Q: A phenylalanine on one of the target's helices sits cupped by side chains of the starting binder. The target is a bacterial DUF4157 domain-containing protein, possibly just one domain of it, and the binder is a three-helix minibinder of 78 residues.

The target is: MTGAVPAALVASLLSVVHGYTGYPVPIDPPAVVLLPHAQLEAMACTHPCAVMGFAEPDGTIALDDTLRIGVDPAETSILVHELTHFLQRAAAHGAAATDCAAWLEREREAYDVQYRWLRDTAPNMREFSIRLARLGTHPMIPPCRPGQAAPADAPGIAPG

The starting binder is: DDDDDRDRRAAIRAAIRFLRRALTYYLQRARVDGDEEARRVLRSILRRAFELAREAFRSGEIDEETFERIRAVLAAFE

This is the structural model for those sequences.
């Protein structure tokens, strides 16, 4: 029954994401739990995948239990990415992205917030290190073909 | 200055850890499962990581030792 991120840390990060995006923060912050990778794969993917975080339909955020949240800035930034999706979803009244292009814009925003947070919080991480980490946490910038539907996965799924 | 270099090296090590995890995953899918999409993703990551490292080296953001370390990591996944 271990593997929850402290609520105080979650609230602190939500405040920062609010500051970057202007999205309102809901009264209750999401629960953030740490799960074995196999459980994340089962929830987020129809095949084996490198997912590191997943937002459940009830608003709970699940992260890979190897992540040192609150200790390692690069790993903590994955939670920042997922919290951005939490606020995006709340601002859209729970609506999923309508197509691939809309989904991609949410992802681009979440990465922008993640990188801003890293730059502001971990000044010893240079732009190179931040960009390299992005390739390792979301190695596939999603391609969108004209008219392509949004991925079938729940909002907030980042191939890891 | 020495503290900055130490912190910079630590940040690069962390980034490489994430990169290696992704490369390992997609290499396994490409080899064992014959997953052509995973092979395309693997090649894309390798190309993009190399170009990023080369740009950072040419601009002076990373030194030659760091650039060659990254090249060695990527070479293991070709």
């Amino acid at each position: 029954m271990t593997g929850a991120v402290p609520a105080a840390l979650v609230a602190s990060l939500l405040s920062v994401v609010h500051g970057y995006t202007g999205y309102p923060v809901p009264i209750d912050p999401p629960a953030v739990v740490l799960l074995p990778h196999a459980q994340l794969e089962a929830m987020a993917c129809t095949h084996p995948c490198a997912v590191m975080g997943f937002a459940e339909p009830d608003g709970t955020i699940a992260l890979d239990d190897t992540l040192r949240i609150g200790v390692d800035p690069a790993e903590t930034s994955i939670l920042v990415h997922e919290l951005t999706h939490f606020l995006q979803r709340a601002a859209a009244h729970g609506a999923a992205a309508t197509d691939c292009a809309a989904w991609l814009e949410r992802e681009r925003e979440a990465y922008d917030v993640q990188y801003r947070w890293l730059r502001d919080t971990a000044p010893n991480m240079r732009e190179f290190s931040i960009r390299l980490a992005r390739l390792g946490t979301h190695p596939m910038i999603p391609p969108c073909r004209p008219g392509q539907a949004a991925p079938a996965d729940a909002p907030g799924i980042a191939p890891g | 200055d020495d503290d900055d270099d130490r912190d910079r090296r630590a940040a690069i090590r962390a980034a490489i850890r994430f990169l290696r995890r992704a490369l390992t995953y997609y290499l396994q899918r490409a080899r064992v499962d014959g997953d052509e999409e995973a092979r395309r993703v693997l090649r894309s990551i390798l190309r993009r990581a190399f170009e990023l490292a080369r740009e950072a080296f040419r601009s002076g953001e990373i030194d030659e030792e760091t650039f060659e370390r990254i090249r060695a990591v990527l070479a293991a996944f070709e």

How are changes to this binder judged?

A: Every structure and outcome here is computed, not measured. Each variant is built on the best design so far and compared with it.

Q: With R21→N/I62→H, is the binder predicted to hold the target more firmly?

A: No, less firmly, so the starting design stays. Binder R21, on the first helix, forms a salt bridge with target D64 and hydrogen bonds with target H37 and T66. Binder I62, in a loop, rests on that target phenylalanine, F128. The variant has no reliable pose. Asparagine lacks arginine's reach and charge, and histidine is more polar than isoleucine, so either could be responsible.

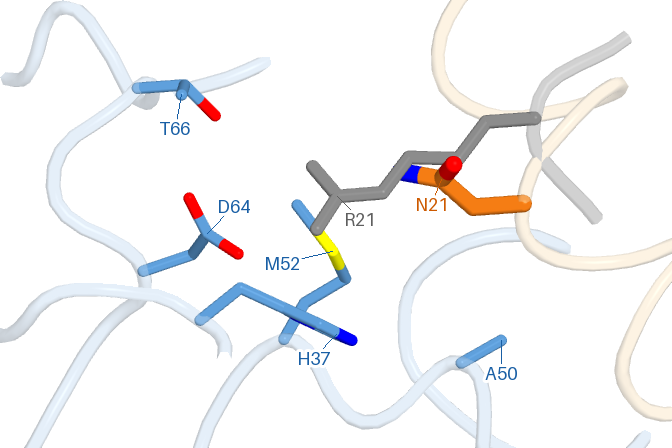
R21→N near target H37, D64 and T66, with the old side chain gray, the new one orange and target residues blue. Here and below, any dashes link polar atoms that lie close in one sampled model; a bond that most other predictions lack is treated as absent in the text.

Q: Does D4→E/Y25→F do anything to predicted binding?

A: Yes, it strengthens it, and both changes are kept. The longer binder E4 reaches target N124, where aspartate has no steady partner. Without its hydroxyl, binder residue 25 gives up a backbone hydrogen bond and moves from the target's P48–A50 loop to P159. Which change helps is unresolved.

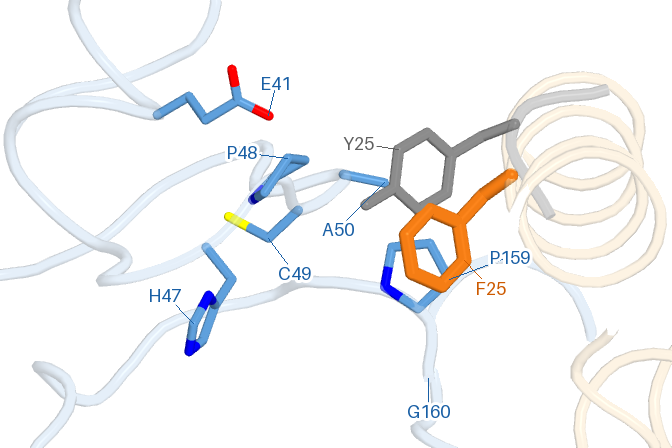
Y25→F with target P48, C49, A50 and P159.

Q: Is A22→Q/V41→Y expected to bind worse than the best design so far?

A: Yes, worse, and it is dropped. Binder A22 lies against target G136 and P159, while binder V41, on the second helix, meets target M140 and I141. Both replacements are bulkier and may fit poorly, but the variant cannot be placed with confidence.

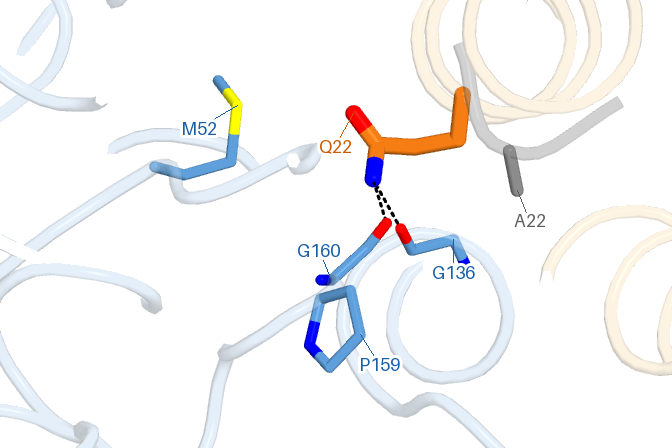
A22→Q beside target G136 and P159.

Q: Good or bad for modelled binding: F25→P/L52→A?

A: Very bad, so this pair is discarded. Binder F25 touches target P159, and binder L52, on the second helix, lies across target F128, R131 and L135. No dependable complex emerges afterwards. Proline is a natural suspect because it interrupts a helix's backbone hydrogen bonds, though alanine also removes hydrophobic surface.

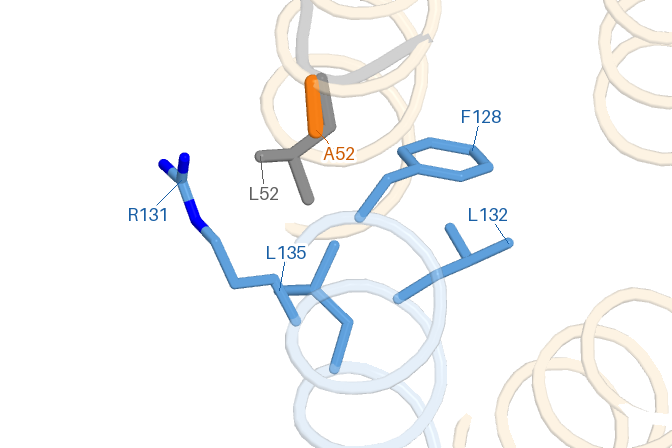
L52→A near target F128, R131 and L135, with the variant laid onto the earlier design's pose.

Q: If we make A14→G/F18→L, do we lose predicted affinity?

A: No, we gain it, and both carry forward. Binder L18 keeps the ring's contacts with target M52, A74 and E75 but lets go of I78, A133, G136 and T137. Binder residue 14 only grazes the target either way. Smaller side chains may let the first helix settle better, which would fit binder I12 now reaching target F128.

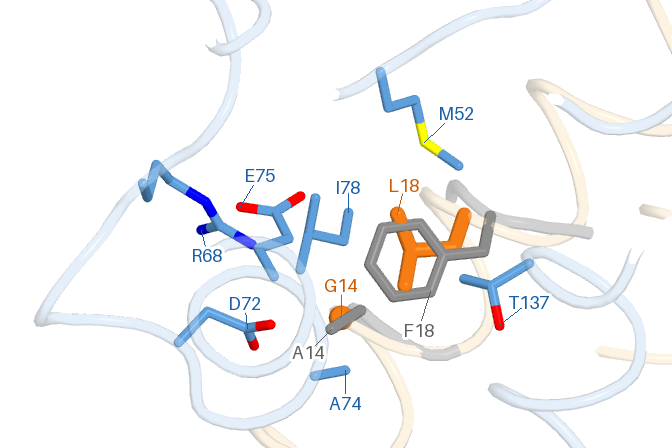
F18→L and A14→G facing target M52, D72, A74 and E75.

Q: Is A22→R/L52→A predicted to bind less or more avidly?

A: More avidly, and it becomes the best design so far. Binder R22 still lies on target G136 and adds hydrogen bonds to the backbone of L135 and H138, a good use of arginine's long reach. Binder A52 keeps target F128 and R131 but loses L135. Alanine is evidently tolerable here, which points toward proline as the earlier problem.

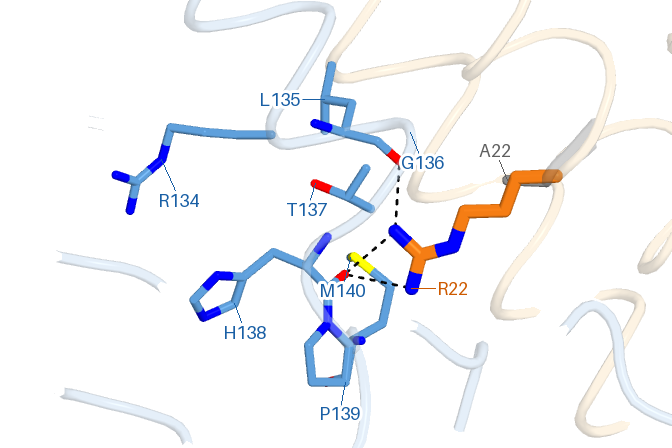
A22→R alongside target L135, G136 and H138.

Q: Would R22→L/Y26→H/E61→D give a firmer hold in the predictions?

A: No, a much looser one, and none is kept. Binder L22 still touches target G136, but its side chain cannot make arginine's hydrogen bonds. Binder H26 loses tyrosine's contacts with target P159 and G160. In the binder's loop, the shorter D61 keeps a hydrogen bond to the backbone of target F128 but no longer packs against it. Any of these losses may contribute.

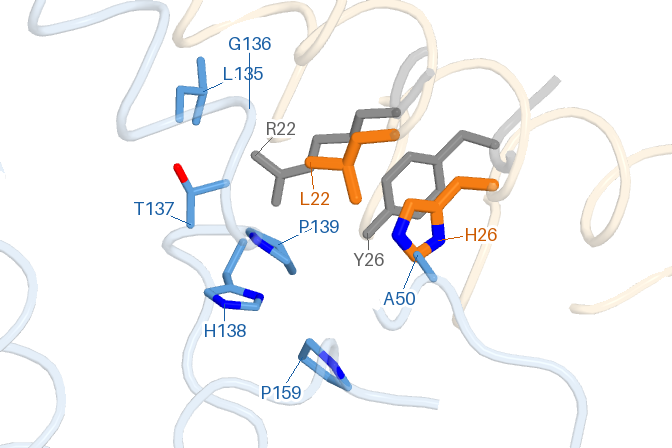
R22→L and Y26→H with target L135, G136, H138 and P159.

Q: Does L19→K/E55→H affect computed binding at all?

A: Yes, it weakens it greatly, so the pair is dropped. Binder L19 sits against target L135 and G136, and binder E55, on the second helix, pairs with target R131. The variant's placement is uncertain, but a charge in a nonpolar patch and a lost salt bridge are both plausible costs.

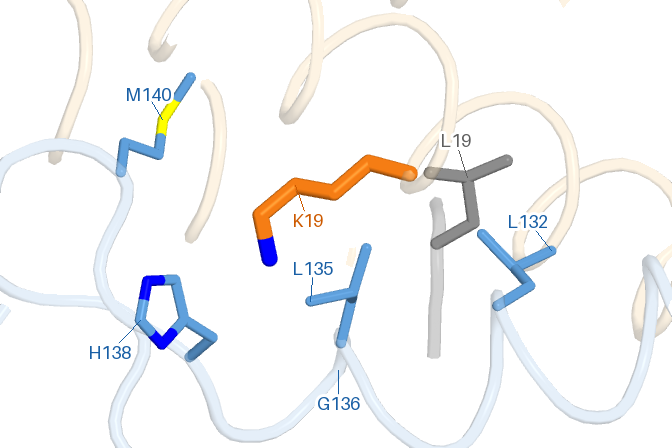
L19→K near target L132, L135 and G136.

Q: Is R22→K/I45→F/R48→Y a worse predicted binder than the best design so far?

A: Yes, far worse, and it is set aside. Binder K22 keeps arginine's backbone hydrogen bonds. On the binder's second helix, F45 still meets target M140, while Y48 holds target L135 but loses M140. Binder I16, L19 and Y26 also lose contacts. The new rings may disturb the fit, though the contacts do not clearly explain so large a drop.

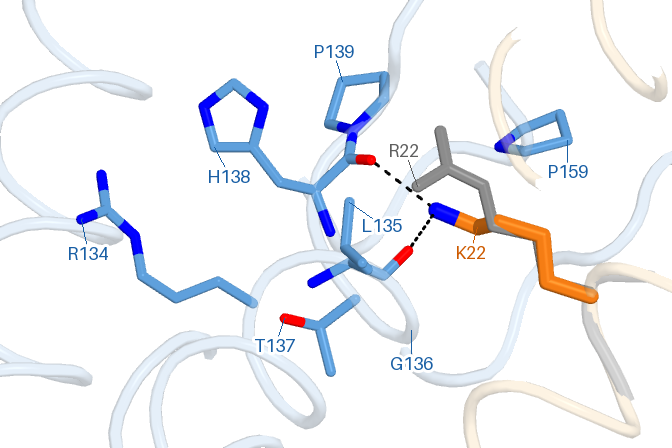
R22→K beside target L135, G136 and H138.

Q: Is A15→V/R17→Q/L19→F good or bad for predicted binding?

A: Very bad, and none carries forward. Binder A15 nestles against target L132 and A133, and binder L19 against target L135 and G136, so larger side chains may crowd that helix. Glutamine also cannot replace the salt bridge from binder R17 to target E75. Without a trustworthy pose, these remain inferences.

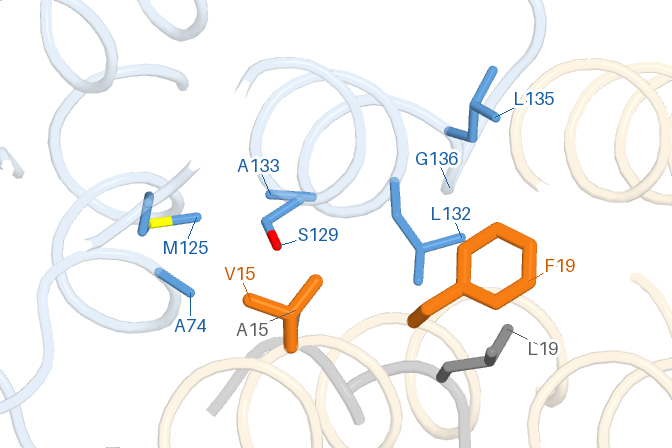
A15→V and L19→F opposite target L132, A133, L135 and G136.

Q: Does making I16→L/I45→L/A49→G cost modelled affinity?

A: No, it adds some, and all three stay. Binder L16 meets target L132 just as isoleucine does, and binder L45 keeps target M140 while adding L135. Binder residue 49 only brushes target L135 before and after, and binder Y26 stops packing on target P159. Leucine's shape at 45 may suit this hydrophobic patch, but its effect is not isolated.

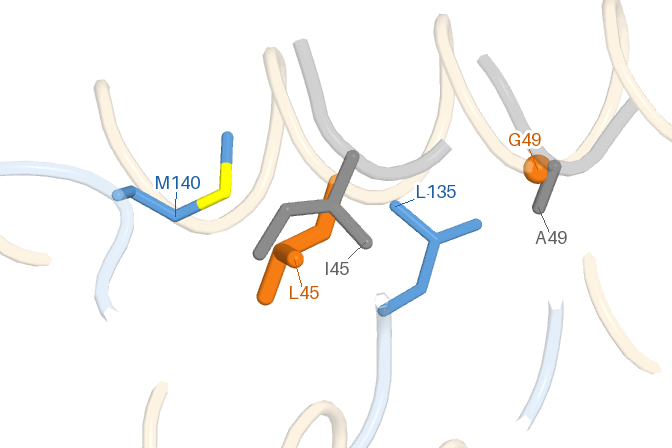
I45→L and A49→G with target L135 and M140.

Q: Should we expect L19→E/R22→K to bind less or more avidly?

A: Far less avidly by prediction, and it is discarded. No convincing pose remains to show what replaces the contacts of binder L19 and R22 around target L135 and G136. Since lysine at 22 can keep the backbone hydrogen bonds, a buried charge at 19 seems the likelier cause, although both variants carrying K22 fare badly.

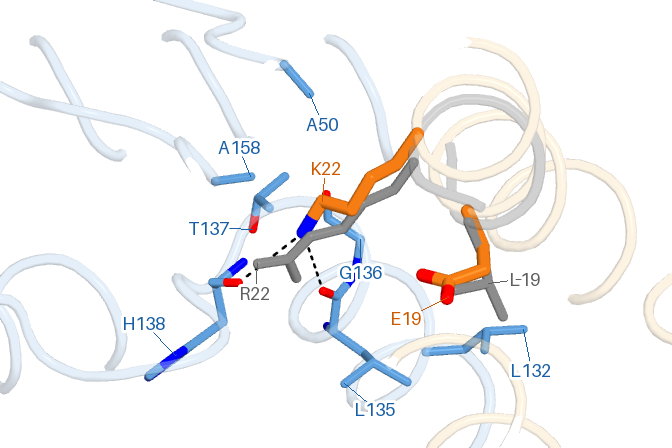
R22→K and L19→E near target L135, G136 and H138.

Q: Given R8→I/I70→V, would the modelled binder hold on more firmly?

A: Yes, more firmly, and both changes are adopted. Binder R8 sits close to target R126, another positive charge. Binder I8 instead packs against target N124 and R126, and binder E4 gains a salt bridge with that arginine, so relief of repulsion is a reasonable reading. Binder V70, on the third helix, keeps isoleucine's contact with target F128.

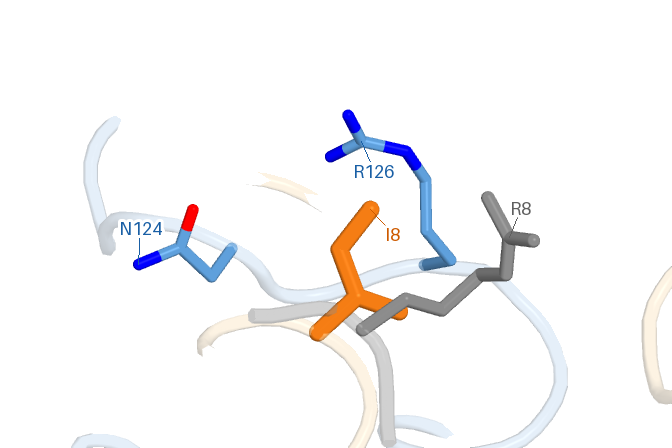
R8→I beside target N124 and R126.

Q: Does R21→F/G49→K/E61→Q make any difference to predicted binding?

A: Yes, it weakens it sharply, and the variant is dropped. Its pose is unresolved. Phenylalanine cannot reproduce the polar bonds from binder R21 to target H37, D64 and T66, and lysine puts bulk and charge near target L135. Binder residue 61, which hydrogen-bonds to the backbone of target E127 and F128, loses its charge. The blame cannot be divided among them.

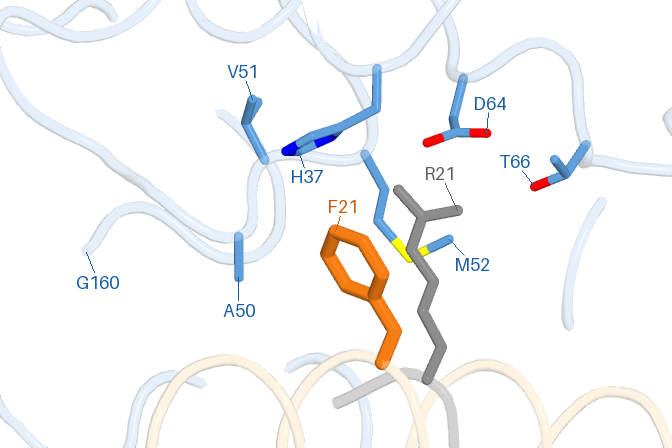
R21→F among target H37, M52, D64 and T66.

Q: Is D5→E/A11→L computed to bind worse than the best design so far?

A: No, about the same, and it is not adopted. Binder residue 5 has no lasting target contact in either form. Binder L11 keeps alanine's contact with target N124 and adds P73 and M125, while binder E37 loses target I141. Extra packing at one spot need not improve the whole.

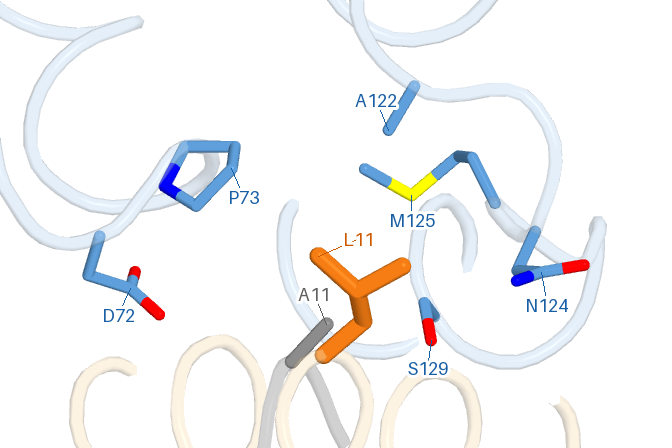
A11→L with target P73, N124 and M125.

Q: Good or bad for expected binding: E4→V/F25→Y/V70→A?

A: Very bad, so none is kept. Binder V4 loses the salt bridge to target R126 and hardly reaches the surface. Binder Y25 gains a hydrogen bond to the backbone of target C49 but loses target P48, which F25 touches in the best design so far. Binder A70 still meets target F128, with a smaller side chain. The lost charge pair and thinner packing may both matter.

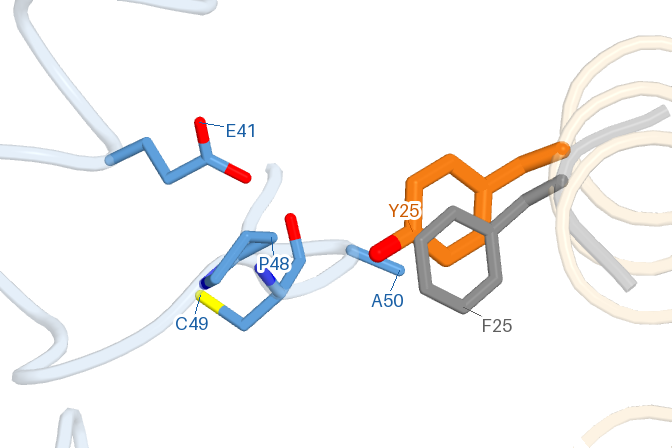
F25→Y next to target P48, C49 and A50.

Q: Which design comes out best overall?

A: The one reached with R8→I/I70→V, which is predicted to bind far better than the start. Altogether it carries D4→E/R8→I/A14→G/I16→L/F18→L/A22→R/Y25→F/I45→L/A49→G/L52→A/I70→V.

Its sequence is: DDDEDRDIRAAIRGALRLLRRRLTFYLQRARVDGDEEARRVLRSLLRRGFEAAREAFRSGEIDEETFERVRAVLAAFE

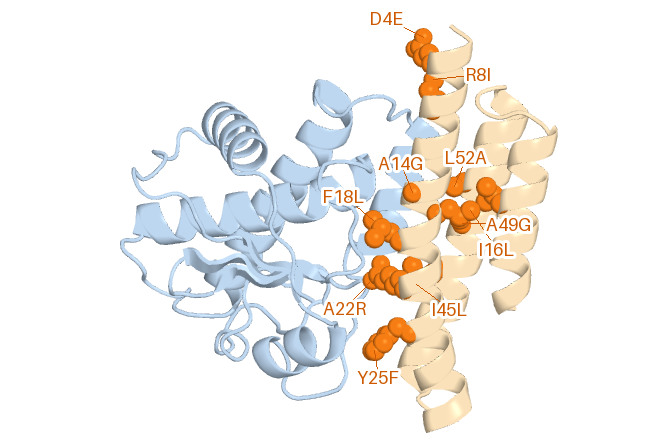
The whole final complex, with the target pale blue, the binder pale orange and side chains that differ from the start as orange spheres.

Q: What does this target want from a binder?

A: No change appears alone, so the advice for each position is inferred. The predictions favor compact nonpolar side chains along the target stretch from F128 to M140. Binder I12, A52, A53, A56, I62 and V70 surround target F128, and binder A15, L16, L19 and L45 continue that surface. Nearby, the favored designs have leucine at binder 18, against target M52 and A74, and phenylalanine at binder 25, by the target's P48–A50 loop.

Around this packing, the predictions favor long polar side chains with definite partners: binder R21 for target D64, H37 and T66, binder R22 for the backbone of target L135 and H138, and binder E61 for the backbone of target E127 and F128. Binder R17, E55 and E4 pair with target E75, R131 and R126 respectively.

On the binder, the predictions argue against a positive charge at 8, proline at 25, charge at 19, extra bulk at 15 and 19, aromatic rings at 45 and 48, and giving up the arginine at either 21 or 22.